# Designing an antibody Fv against a DUF1330 domain protein

This site poses a problem of mixed chemistry. Its helices and loops present alanines, prolines, an isoleucine and a tryptophan among polar and acidic side chains, so a binder has to cover nonpolar surface without stranding polar groups. The target is a DUF1330 domain-containing protein from Noviherbaspirillum pedocola.

Target sequence: MPNAYVVGKISVKDERKWVEYRNQVPATIAPWGGEVVFRGKKASDFAKENPYTDIVVIRFPSIEAAKAWEASPAYQSIIPLRQEAAEVMLTAYQA

Starting Fv: VH: EVQLVESGGGLVQPGGSLRLSCAASGFTFSKYQMHWVRQAPGKGLEWVAYIGTYNGRTSYADSVKGRFTISADTSKNTAYLQMNSLRAEDTAVYYCARMEYSGGGSGYFDYWGQGTLVTVSS VL: DIQMTQSPSSLSASVGDRVTITCRASQSISDYLAWYQQKPGKAPKLLIYSASTLQSGVPSRFSGSRSGTDFTLTISSLQPEDFATYYCQQDLVYPLTFGQGTKVEIK

Structure prediction before any mutation:
Amino acid sequence: MPNAYVVGKISVKDERKWVEYRNQVPATIAPWGGEVVFRGKKASDFAKENPYTDIVVIRFPSIEAAKAWEASPAYQSIIPLRQEAAEVMLTAYQA
Amino acid sequence: EVQLVESGGGLVQPGGSLRLSCAASGFTFSKYQMHWVRQAPGKGLEWVAYIGTYNGRTSYADSVKGRFTISADTSKNTAYLQMNSLRAEDTAVYYCARMEYSGGGSGYFDYWGQGTLVTVSS
Amino acid sequence: DIQMTQSPSSLSASVGDRVTITCRASQSISDYLAWYQQKPGKAPKLLIYSASTLQSGVPSRFSGSRSGTDFTLTISSLQPEDFATYYCQQDLVYPLTFGQGTKVEIK
């Protein structure tokens, strides 16, 4: 089965709440086999402007696992914290 | 002090409709999921529905899909359960409950209302 | 959907007894399990969340554990106020599901 990748593009609004949210994400992805494989800050825009300053990439063993994670009670419960912490574009891609 | 107060239960005939309310106080309502859980007389607990007050996301038990609608009004700190096409098997005490989460991601119902009785009988 | 199978359905015990209630999930749910106590005419009360974490204000005679998909609630020395019905509940996926309950009665 092909892996799936959830890409979060992030513009932080509240640094303390962002750290709090980020620290809780690993526990929510683990039951679904999720693993954070990349975090970064934007260095340059090479073509067109990307308004987000940060990126995270989470690998899942399947698109079904990624979708189950996003819909899960655990992840849905931390969305209020995420909303206070940052503007986030969250997209799943299948390899 | 967190409080959840259900209202709107009563006697209704099969095929009828009823709207339950869950008035919340003592916490920031717009940061929580609100749930309905029911218990038929002498029976166990059955989860019915939830709403994320912060994003409007919902989910329903199969037994009520298409008949029940959960909603929330954050300006009134109140969740609602609209119950249509009621059946005898919908007879139960209906609880509203708040879902809290642990830092480890697990969710649980830390506060429950007192329950409101719905009786569906001819 | 994840089914939660609770055993026994009921038991009789005396004050001071050690009581064990088991709940089995139909698939892996990690530690996403809570235990509730319910007395007649009352709303359920949370005892344990995340399989083994004791809720604030709950007596230490209550404990929870997991082995694979089997979960256990233990009351180390049963007290008069512990005669009630107990429910497990998984919180990994919607729909949330409860075990059918275990009634603990006076012997």
């Amino acid at each position: 089965m092909p892996n799936a990748y959830v890409v979060g593009k992030i513009s932080v609004k509240d640094e303390r709440k962002w750290v709090e949210y980020r620290n809780q994400v690993p526990a929510t992805i683990a039951p679904w086999g999720g693993e954070v494989v990349f975090r970064g800050k934007k260095a340059s825009d090479f073509a067109k402007e990307n308004p987000y300053t940060d990126i995270v990439v989470i690998r899942f063993p399947s698109i079904e696992a990624a979708k189950a994670w996003e819909a899960s009670p655990a992840y849905q419960s931390i969305i209020p914290l995420r909303q206070e912490a940052a503007e986030v574009m969250l997209t799943a891609y299948q390899a | 002090e967190v409080q959840l107060v259900e209202s709107g239960g009563g006697l209704v005939q099969p095929g009828g409709s009823l709207r339950l309310s869950c008035a919340a106080s003592g916490f920031t309502f717009s940061k929580y999921q609100m749930h309905w859980v029911r218990q038929a007389p002498g029976k166990g607990l059955e989860w019915v529905a939830y709403i994320g007050t912060y994003n409007g996301r919902t989910s329903y038990a199969d037994s009520v899909k298409g008949r029940f609608t959960i909603s929330a009004d954050t300006s009134k700190n109140t969740a609602y359960l609209q119950m249509n096409s009621l059946r005898a098997e919908d007879t139960a005490v209906y609880y509203c409950a708040r879902m809290e989460y642990s830092g480890g991601g697990s969710g649980y119902f830390d506060y429950w209302g007192q329950g409101t009785l719905v009786t569906v009988s001819s | 959907d994840i089914q939660m199978t609770q055993s026994p359905s009921s038991l009789s015990a005396s004050v001071g007894d050690r009581v064990t209630i088991t709940c089995r999930a139909s698939q892996s749910i990690s530690d996403y399990l809570a235990w509730y106590q319910q007395k007649p005419g009352k709303a359920p009360k949370l005892l344990i969340y995340s399989a083994s974490t004791l809720q604030s204000g709950v007596p230490s005679r209550f404990s929870g554990s997991r082995s694979g998909t089997d979960f256990t609630l233990t009351i180390s020395s049963l007290q008069p106020e512990d005669f009630a019905t107990y429910y497990c509940q998984q919180d990994l996926v919607y729909p949330l599901t409860f075990g059918q309950g275990t009634k603990v009665e006076i012997k």

All structures and binding changes here are computed, and none is confirmed by measurement. Numbering runs sequentially along each chain rather than following an antibody scheme. Each round mutates the parent sequence, meaning the best design so far.

## 1. Heavy-chain Tyr54→Gln + Met99→Val

It seems from the prediction that this variant binds far less strongly than the parent sequence. In the parent, heavy-chain Tyr54 in CDR-H2 hydrogen-bonds to the backbone of target Gln76 and rests against Ile79 and Pro80, while heavy-chain Met99 only grazes target Ser77. The variant cannot be placed reliably on the target. Glutamine probably covers the nonpolar patch poorly, though Val99 may share the blame.

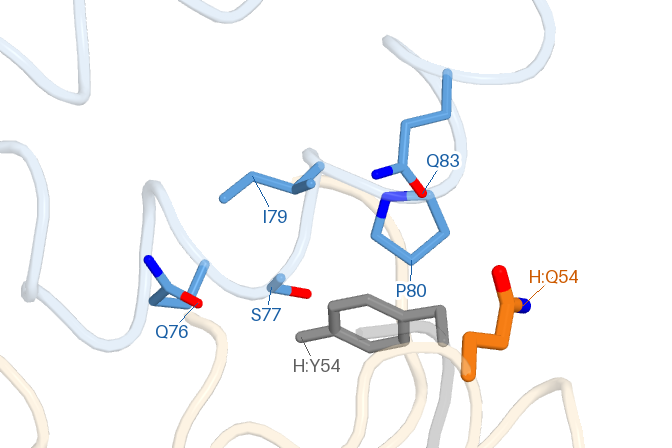
Heavy-chain Tyr54→Gln near target Gln76, Ile79 and Pro80, with the old side chain gray, the new one orange and target residues blue. In every panel, a dashed line is a polar contact in that particular model; the discussion ignores those that don't recur across predictions.

## 2. Light-chain Leu96→Tyr

Set against the parent sequence, this variant is predicted to be a much weaker binder. Light-chain Leu96 in CDR-L3 makes only marginal contact with target Pro73, and with tyrosine there, no dependable complex emerges. The larger, rigid ring may crowd this spot, where the heavy and light chains meet.

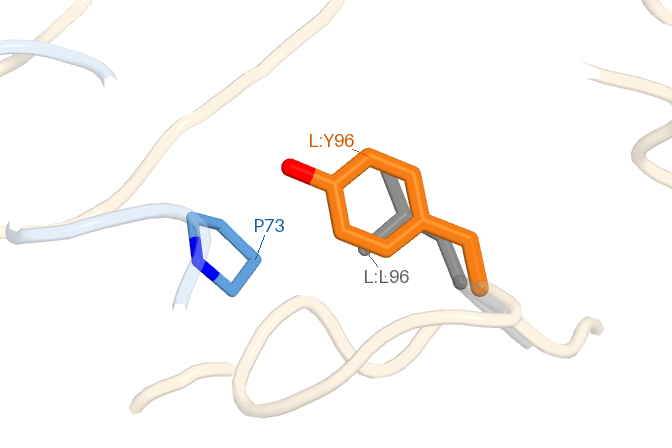
Light-chain Leu96→Tyr beside target Pro73.

## 3. Heavy-chain Arg57→Glu + light-chain Tyr94→Phe

Should these mutations be adopted, the target is expected to be held far more weakly. Heavy-chain Arg57 forms a salt bridge with target Glu70, and light-chain Tyr94 lies against target Pro73. The variant's binding mode is uncertain. Facing one carboxylate with another is a plausible cause, but the loss of the tyrosine hydroxyl is not tested separately.

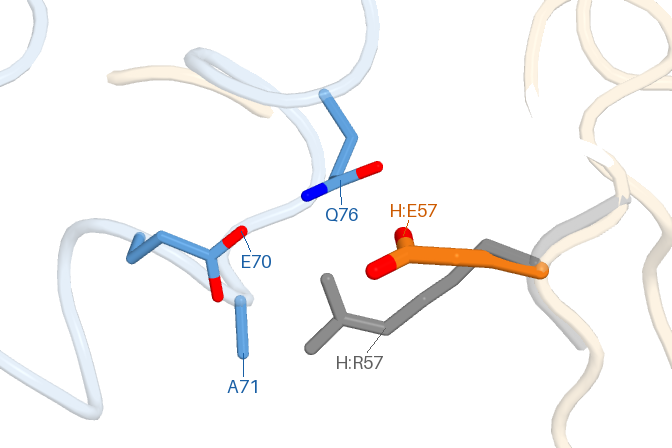
Heavy-chain Arg57→Glu, laid onto the parent's pose, near target Glu70, Ala71 and Gln76.

## 4. Heavy-chain Tyr101→Phe

The Phe101 variant appears, by computation, to bind more strongly than the parent sequence. In CDR-H3, tyrosine contacts target Ser77 and Ile78, whereas phenylalanine sits against Pro73, Ala74 and Ser77. Heavy-chain Gln33 switches its hydrogen bond from target Ser77 to the Pro73 backbone, and heavy-chain Tyr54 adds packing against target Gln76. Dropping the hydroxyl probably lets the ring settle on this largely nonpolar surface with less cost in shedding water. Phe101 is carried forward.

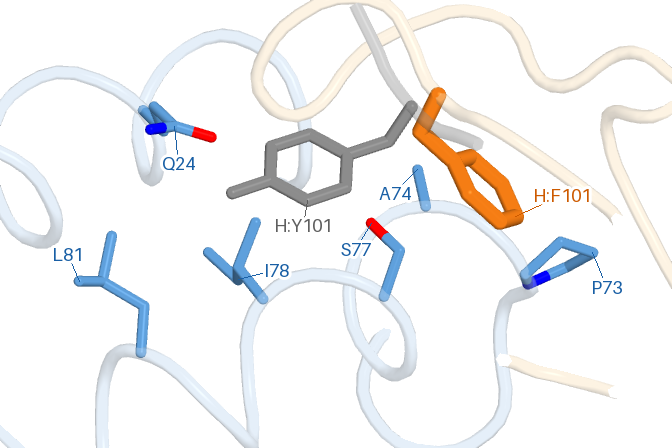
Heavy-chain Tyr101→Phe among target Pro73, Ala74, Ser77 and Ile78.

## 5. Heavy-chain Tyr50→Phe + Tyr54→Trp

Compared with the parent sequence, this variant is a far weaker binder in the model. Heavy-chain Tyr50 just brushes target Gln76, while heavy-chain Tyr54 bonds to that residue's backbone and covers Ile79 and Pro80. No trustworthy pose is found for the variant. Tryptophan, like glutamine earlier, may fail to reproduce tyrosine's pairing of ring and hydroxyl, although neither is tried alone.

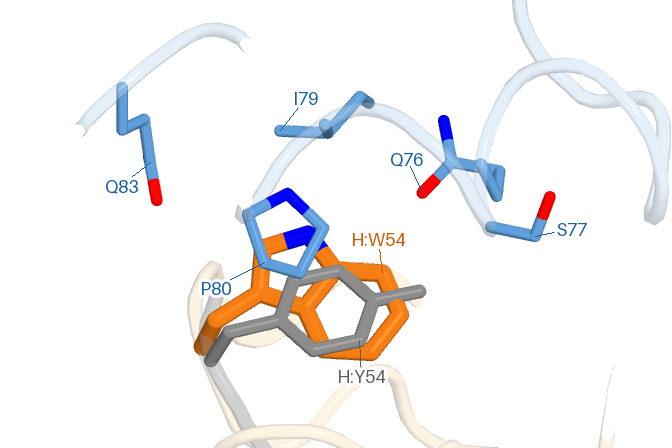
Heavy-chain Tyr54→Trp near target Gln76, Ile79 and Pro80.

## 6. Heavy-chain Gly104→Ser + light-chain Tyr94→Lys

With these mutations, the predicted hold on the target is much weaker. The backbone of heavy-chain Gly104 hydrogen-bonds to target Gln24, and light-chain Tyr94 covers target Pro73. The variant has no reliable placement. Serine may restrict the CDR-H3 backbone, and a flexible, charged lysine is an unlikely substitute for a ring against proline.

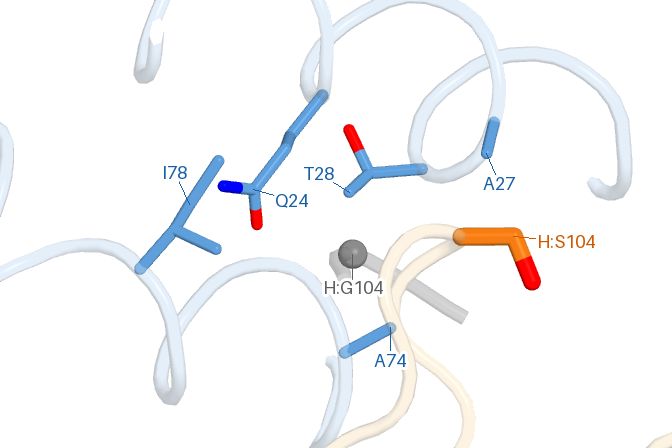
Heavy-chain Gly104→Ser, laid onto the parent's pose, near target Gln24 and Ala27.

## 7. Heavy-chain Tyr50→Lys + light-chain Leu92→Phe

This variant is predicted to bind far less strongly than the parent sequence. Heavy-chain Tyr50 has only slight contact with target Gln76, but light-chain Leu92 nestles against target Pro31 and Trp32. The model cannot settle on a complex for the variant. A partly buried charge at position 50 or extra bulk at position 92 could each be responsible.

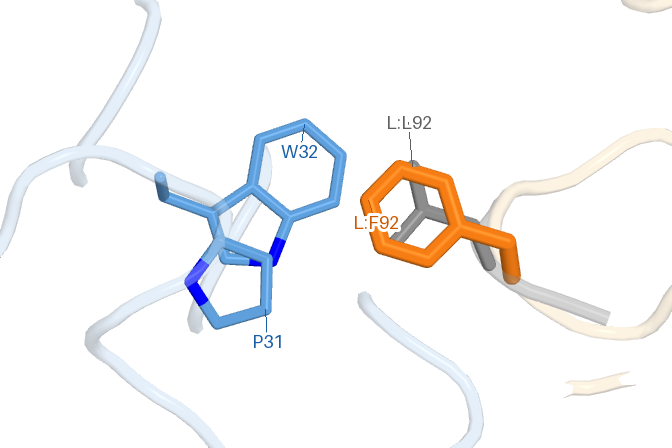
Light-chain Leu92→Phe beside target Pro31 and Trp32.

## 8. Heavy-chain Phe101→Ser + Gly104→Met

Next to the parent sequence, this variant is computed to be a much weaker binder. Heavy-chain Ser101 hydrogen-bonds to target Ser77 but gives up the ring's packing over Pro73 and Ala74. Heavy-chain Met104 loses the backbone bond to target Gln24 and only skims Ala27. The Gln33 and Tyr54 contacts gained in round 4 also disappear, though heavy-chain Arg57 now reaches target Ala71. The new hydrogen bond apparently cannot offset these combined losses.

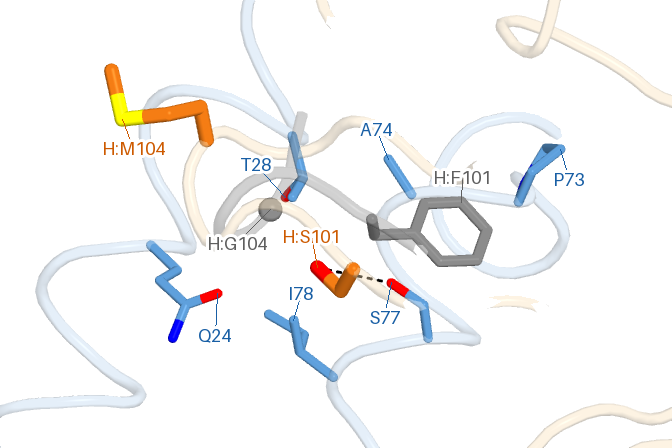
Heavy-chain Phe101→Ser + Gly104→Met near target Gln24, Pro73, Ala74 and Ser77.

## 9. Heavy-chain Arg57→Lys + Phe101→Tyr

If this pair is adopted, the target is expected to be held far more weakly. Heavy-chain Lys57 keeps the salt bridge to target Glu70. Heavy-chain Tyr101 keeps the ring contacts and bonds to the target Pro73 backbone, while heavy-chain Gln33 loses its own bond there and Tyr54 loses its packing against target Gln76. The hydroxyl may displace Gln33, consistent with round 4. These modest changes do not fully explain so large a drop, and lysine may contribute.

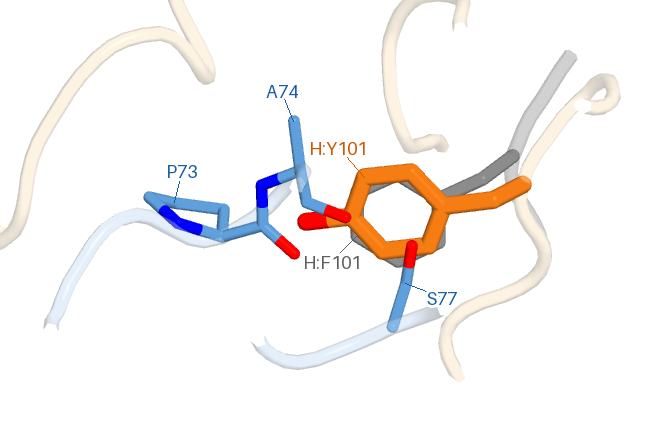
Heavy-chain Phe101→Tyr beside target Pro73, Ala74 and Ser77.

## 10. Light-chain Tyr94→Ala

In the prediction, the Ala94 variant binds much less strongly than the parent sequence. Alanine removes the CDR-L3 ring that lies against target Pro73, and the complex is no longer well defined. Aromatic rings pair well with proline, so this contact probably helps anchor the Fv. This single mutation shows that the tyrosine matters, without separating its ring from its hydroxyl.

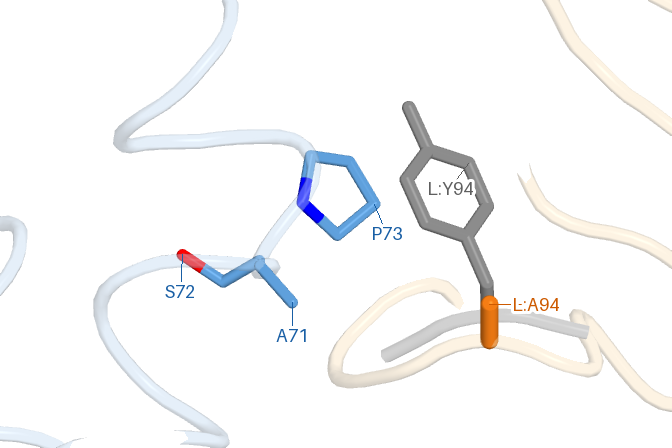
Light-chain Tyr94→Ala near target Ala71, Ser72 and Pro73.

## 11. Heavy-chain Lys31→Arg + Gly104→Ser

Set against the parent sequence, this variant is a weaker predicted binder. In CDR-H1, Arg31 preserves the salt bridge that lysine makes with target Glu84, but it also approaches the positively charged target Lys17. Heavy-chain Ser104 trades the backbone bond to target Gln24 for a glancing contact with Ala27, and heavy-chain Tyr54 loses its packing against target Gln76. Either mutation could be costly. The milder drop suggests that Ser104 alone does not account for round 6.

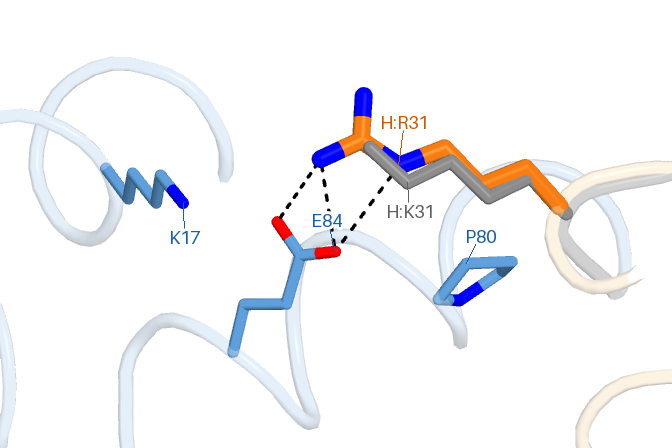
Heavy-chain Lys31→Arg near target Lys17, Pro80 and Glu84.

## 12. Light-chain Leu92→Phe + Leu96→Phe

Should both mutations be adopted, the modelled grip on the target is far weaker. Light-chain Phe92 still contacts target Pro31 and Trp32, and light-chain Phe96 now presses against target Pro73. The heavy chain, however, loses contacts: Gln33 with the target Pro73 backbone, Tyr54's packing with Gln76, and Phe101 with Ala74. Bulkier CDR-L3 side chains may nudge the heavy chain out of position, an explanation that would also fit rounds 2 and 7.

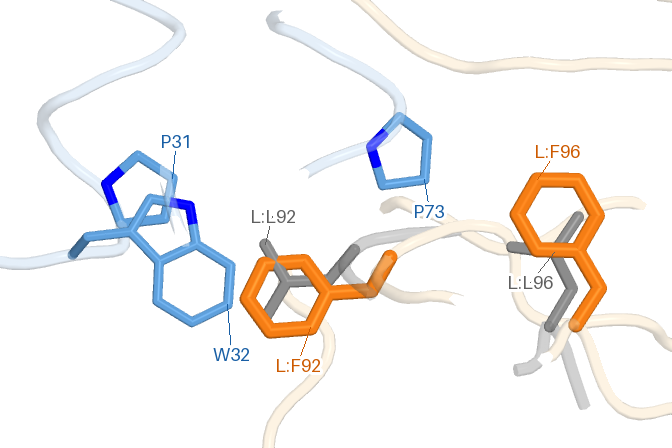
Light-chain Leu92→Phe + Leu96→Phe near target Pro31, Trp32 and Pro73.

## 13. Light-chain Ser30→Tyr + Val93→Ala

It seems from the model that this variant binds more strongly than the parent sequence. Light-chain Ser30 in CDR-L1 has no consistent target contact, whereas tyrosine reaches target Pro31, lying against it and bonding to its backbone. Light-chain Ala93 retains valine's contact with target Trp32. Heavy-chain Tyr54 gains a backbone hydrogen bond to target Gln83, and Arg57 meets target Ala71. Added coverage of Pro31 and a closer fit at Trp32 may both help. The pair is carried forward.

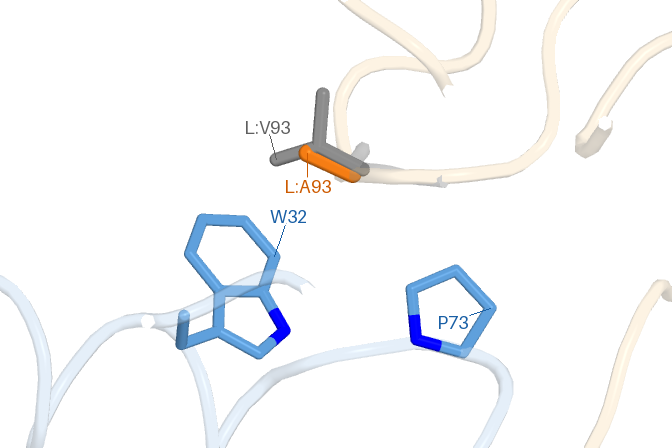
Light-chain Val93→Ala near target Trp32 and Pro73.

## 14. Heavy-chain Lys31→Ser

Relative to the parent sequence, the Ser31 variant is predicted to be a weaker binder. Short, neutral serine cannot replace the salt bridge to target Glu84 and makes only faint contact with target Pro80. With no other mutation present, the lost charge pair is the likely cause.

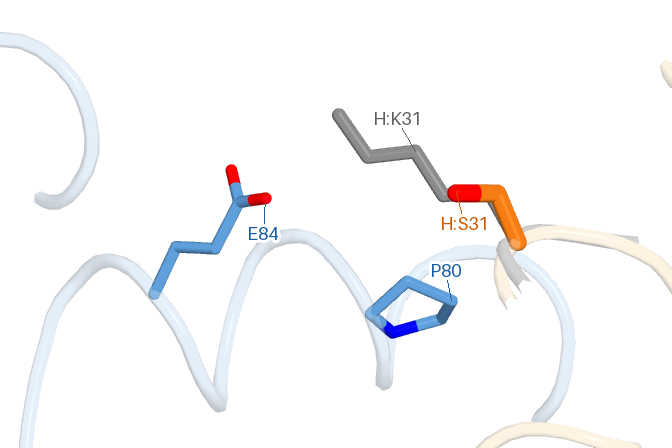
Heavy-chain Lys31→Ser near target Pro80 and Glu84.

## 15. Light-chain Tyr30→Phe + Asp91→Ser

With this pair adopted, the target is expected to be held more tightly. Light-chain Phe30 keeps the ring against target Pro31 but loses the hydrogen bond. Light-chain Ser91, like aspartate, only brushes target Pro73, and heavy-chain Gly104 loses its bond to target Gln24. The contacts do not explain the gain, though removing a charge near nonpolar surface may help. Both mutations are kept.

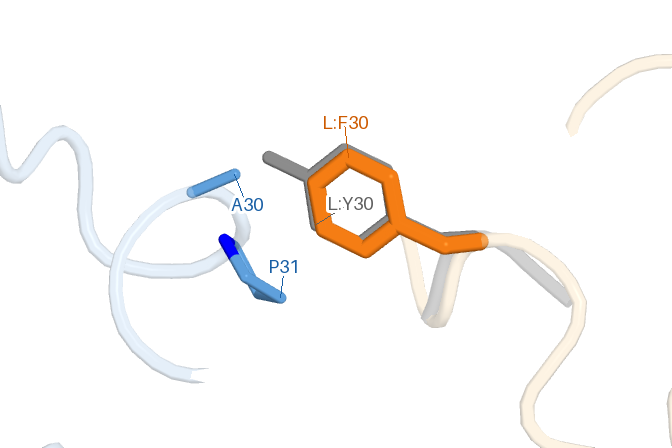
Light-chain Tyr30→Phe beside target Ala30 and Pro31.

## The final design

The best design comes from round 15 and is predicted to bind far more strongly than the starting Fv, with a confidently modelled interface. It carries heavy-chain Tyr101→Phe and light-chain Ser30→Phe + Asp91→Ser + Val93→Ala.

Final sequence: VH: EVQLVESGGGLVQPGGSLRLSCAASGFTFSKYQMHWVRQAPGKGLEWVAYIGTYNGRTSYADSVKGRFTISADTSKNTAYLQMNSLRAEDTAVYYCARMEFSGGGSGYFDYWGQGTLVTVSS VL: DIQMTQSPSSLSASVGDRVTITCRASQSIFDYLAWYQQKPGKAPKLLIYSASTLQSGVPSRFSGSRSGTDFTLTISSLQPEDFATYYCQQSLAYPLTFGQGTKVEIK

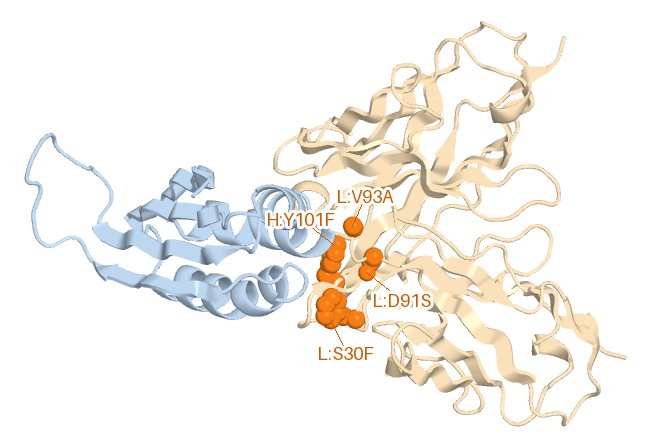
The whole final complex, with the target pale blue, the binder pale orange and side chains that differ from the start as orange spheres.

## What this target wants from a binder

The predictions favor rings against the target's prolines. Heavy-chain Phe101 and light-chain Tyr94 meet Pro73, heavy-chain Tyr54 covers Ile79 and Pro80, and light-chain Phe30 and Tyr32 flank Pro31. Aliphatic light-chain Leu92 and Ala93 suit target Trp32.

They also favor positive partners for the glutamates: heavy-chain Lys31 for target Glu84 and Arg57 for Glu70. Heavy-chain Gln33 and Asn55 supply hydrogen bonds to the target Pro73 backbone and Gln76. Other hydrogen bonds, such as those from light-chain Tyr30 and heavy-chain Gly104, appear dispensable.

The predictions argue against a hydroxyl on the heavy-chain 101 ring, truncating light-chain Tyr94, removing the heavy-chain Lys31 charge, or placing an aromatic at light-chain 96. On evidence from paired mutations only, they also discourage enlarging light-chain Leu92 or replacing heavy-chain Tyr50, Tyr54, Arg57 or Gly104.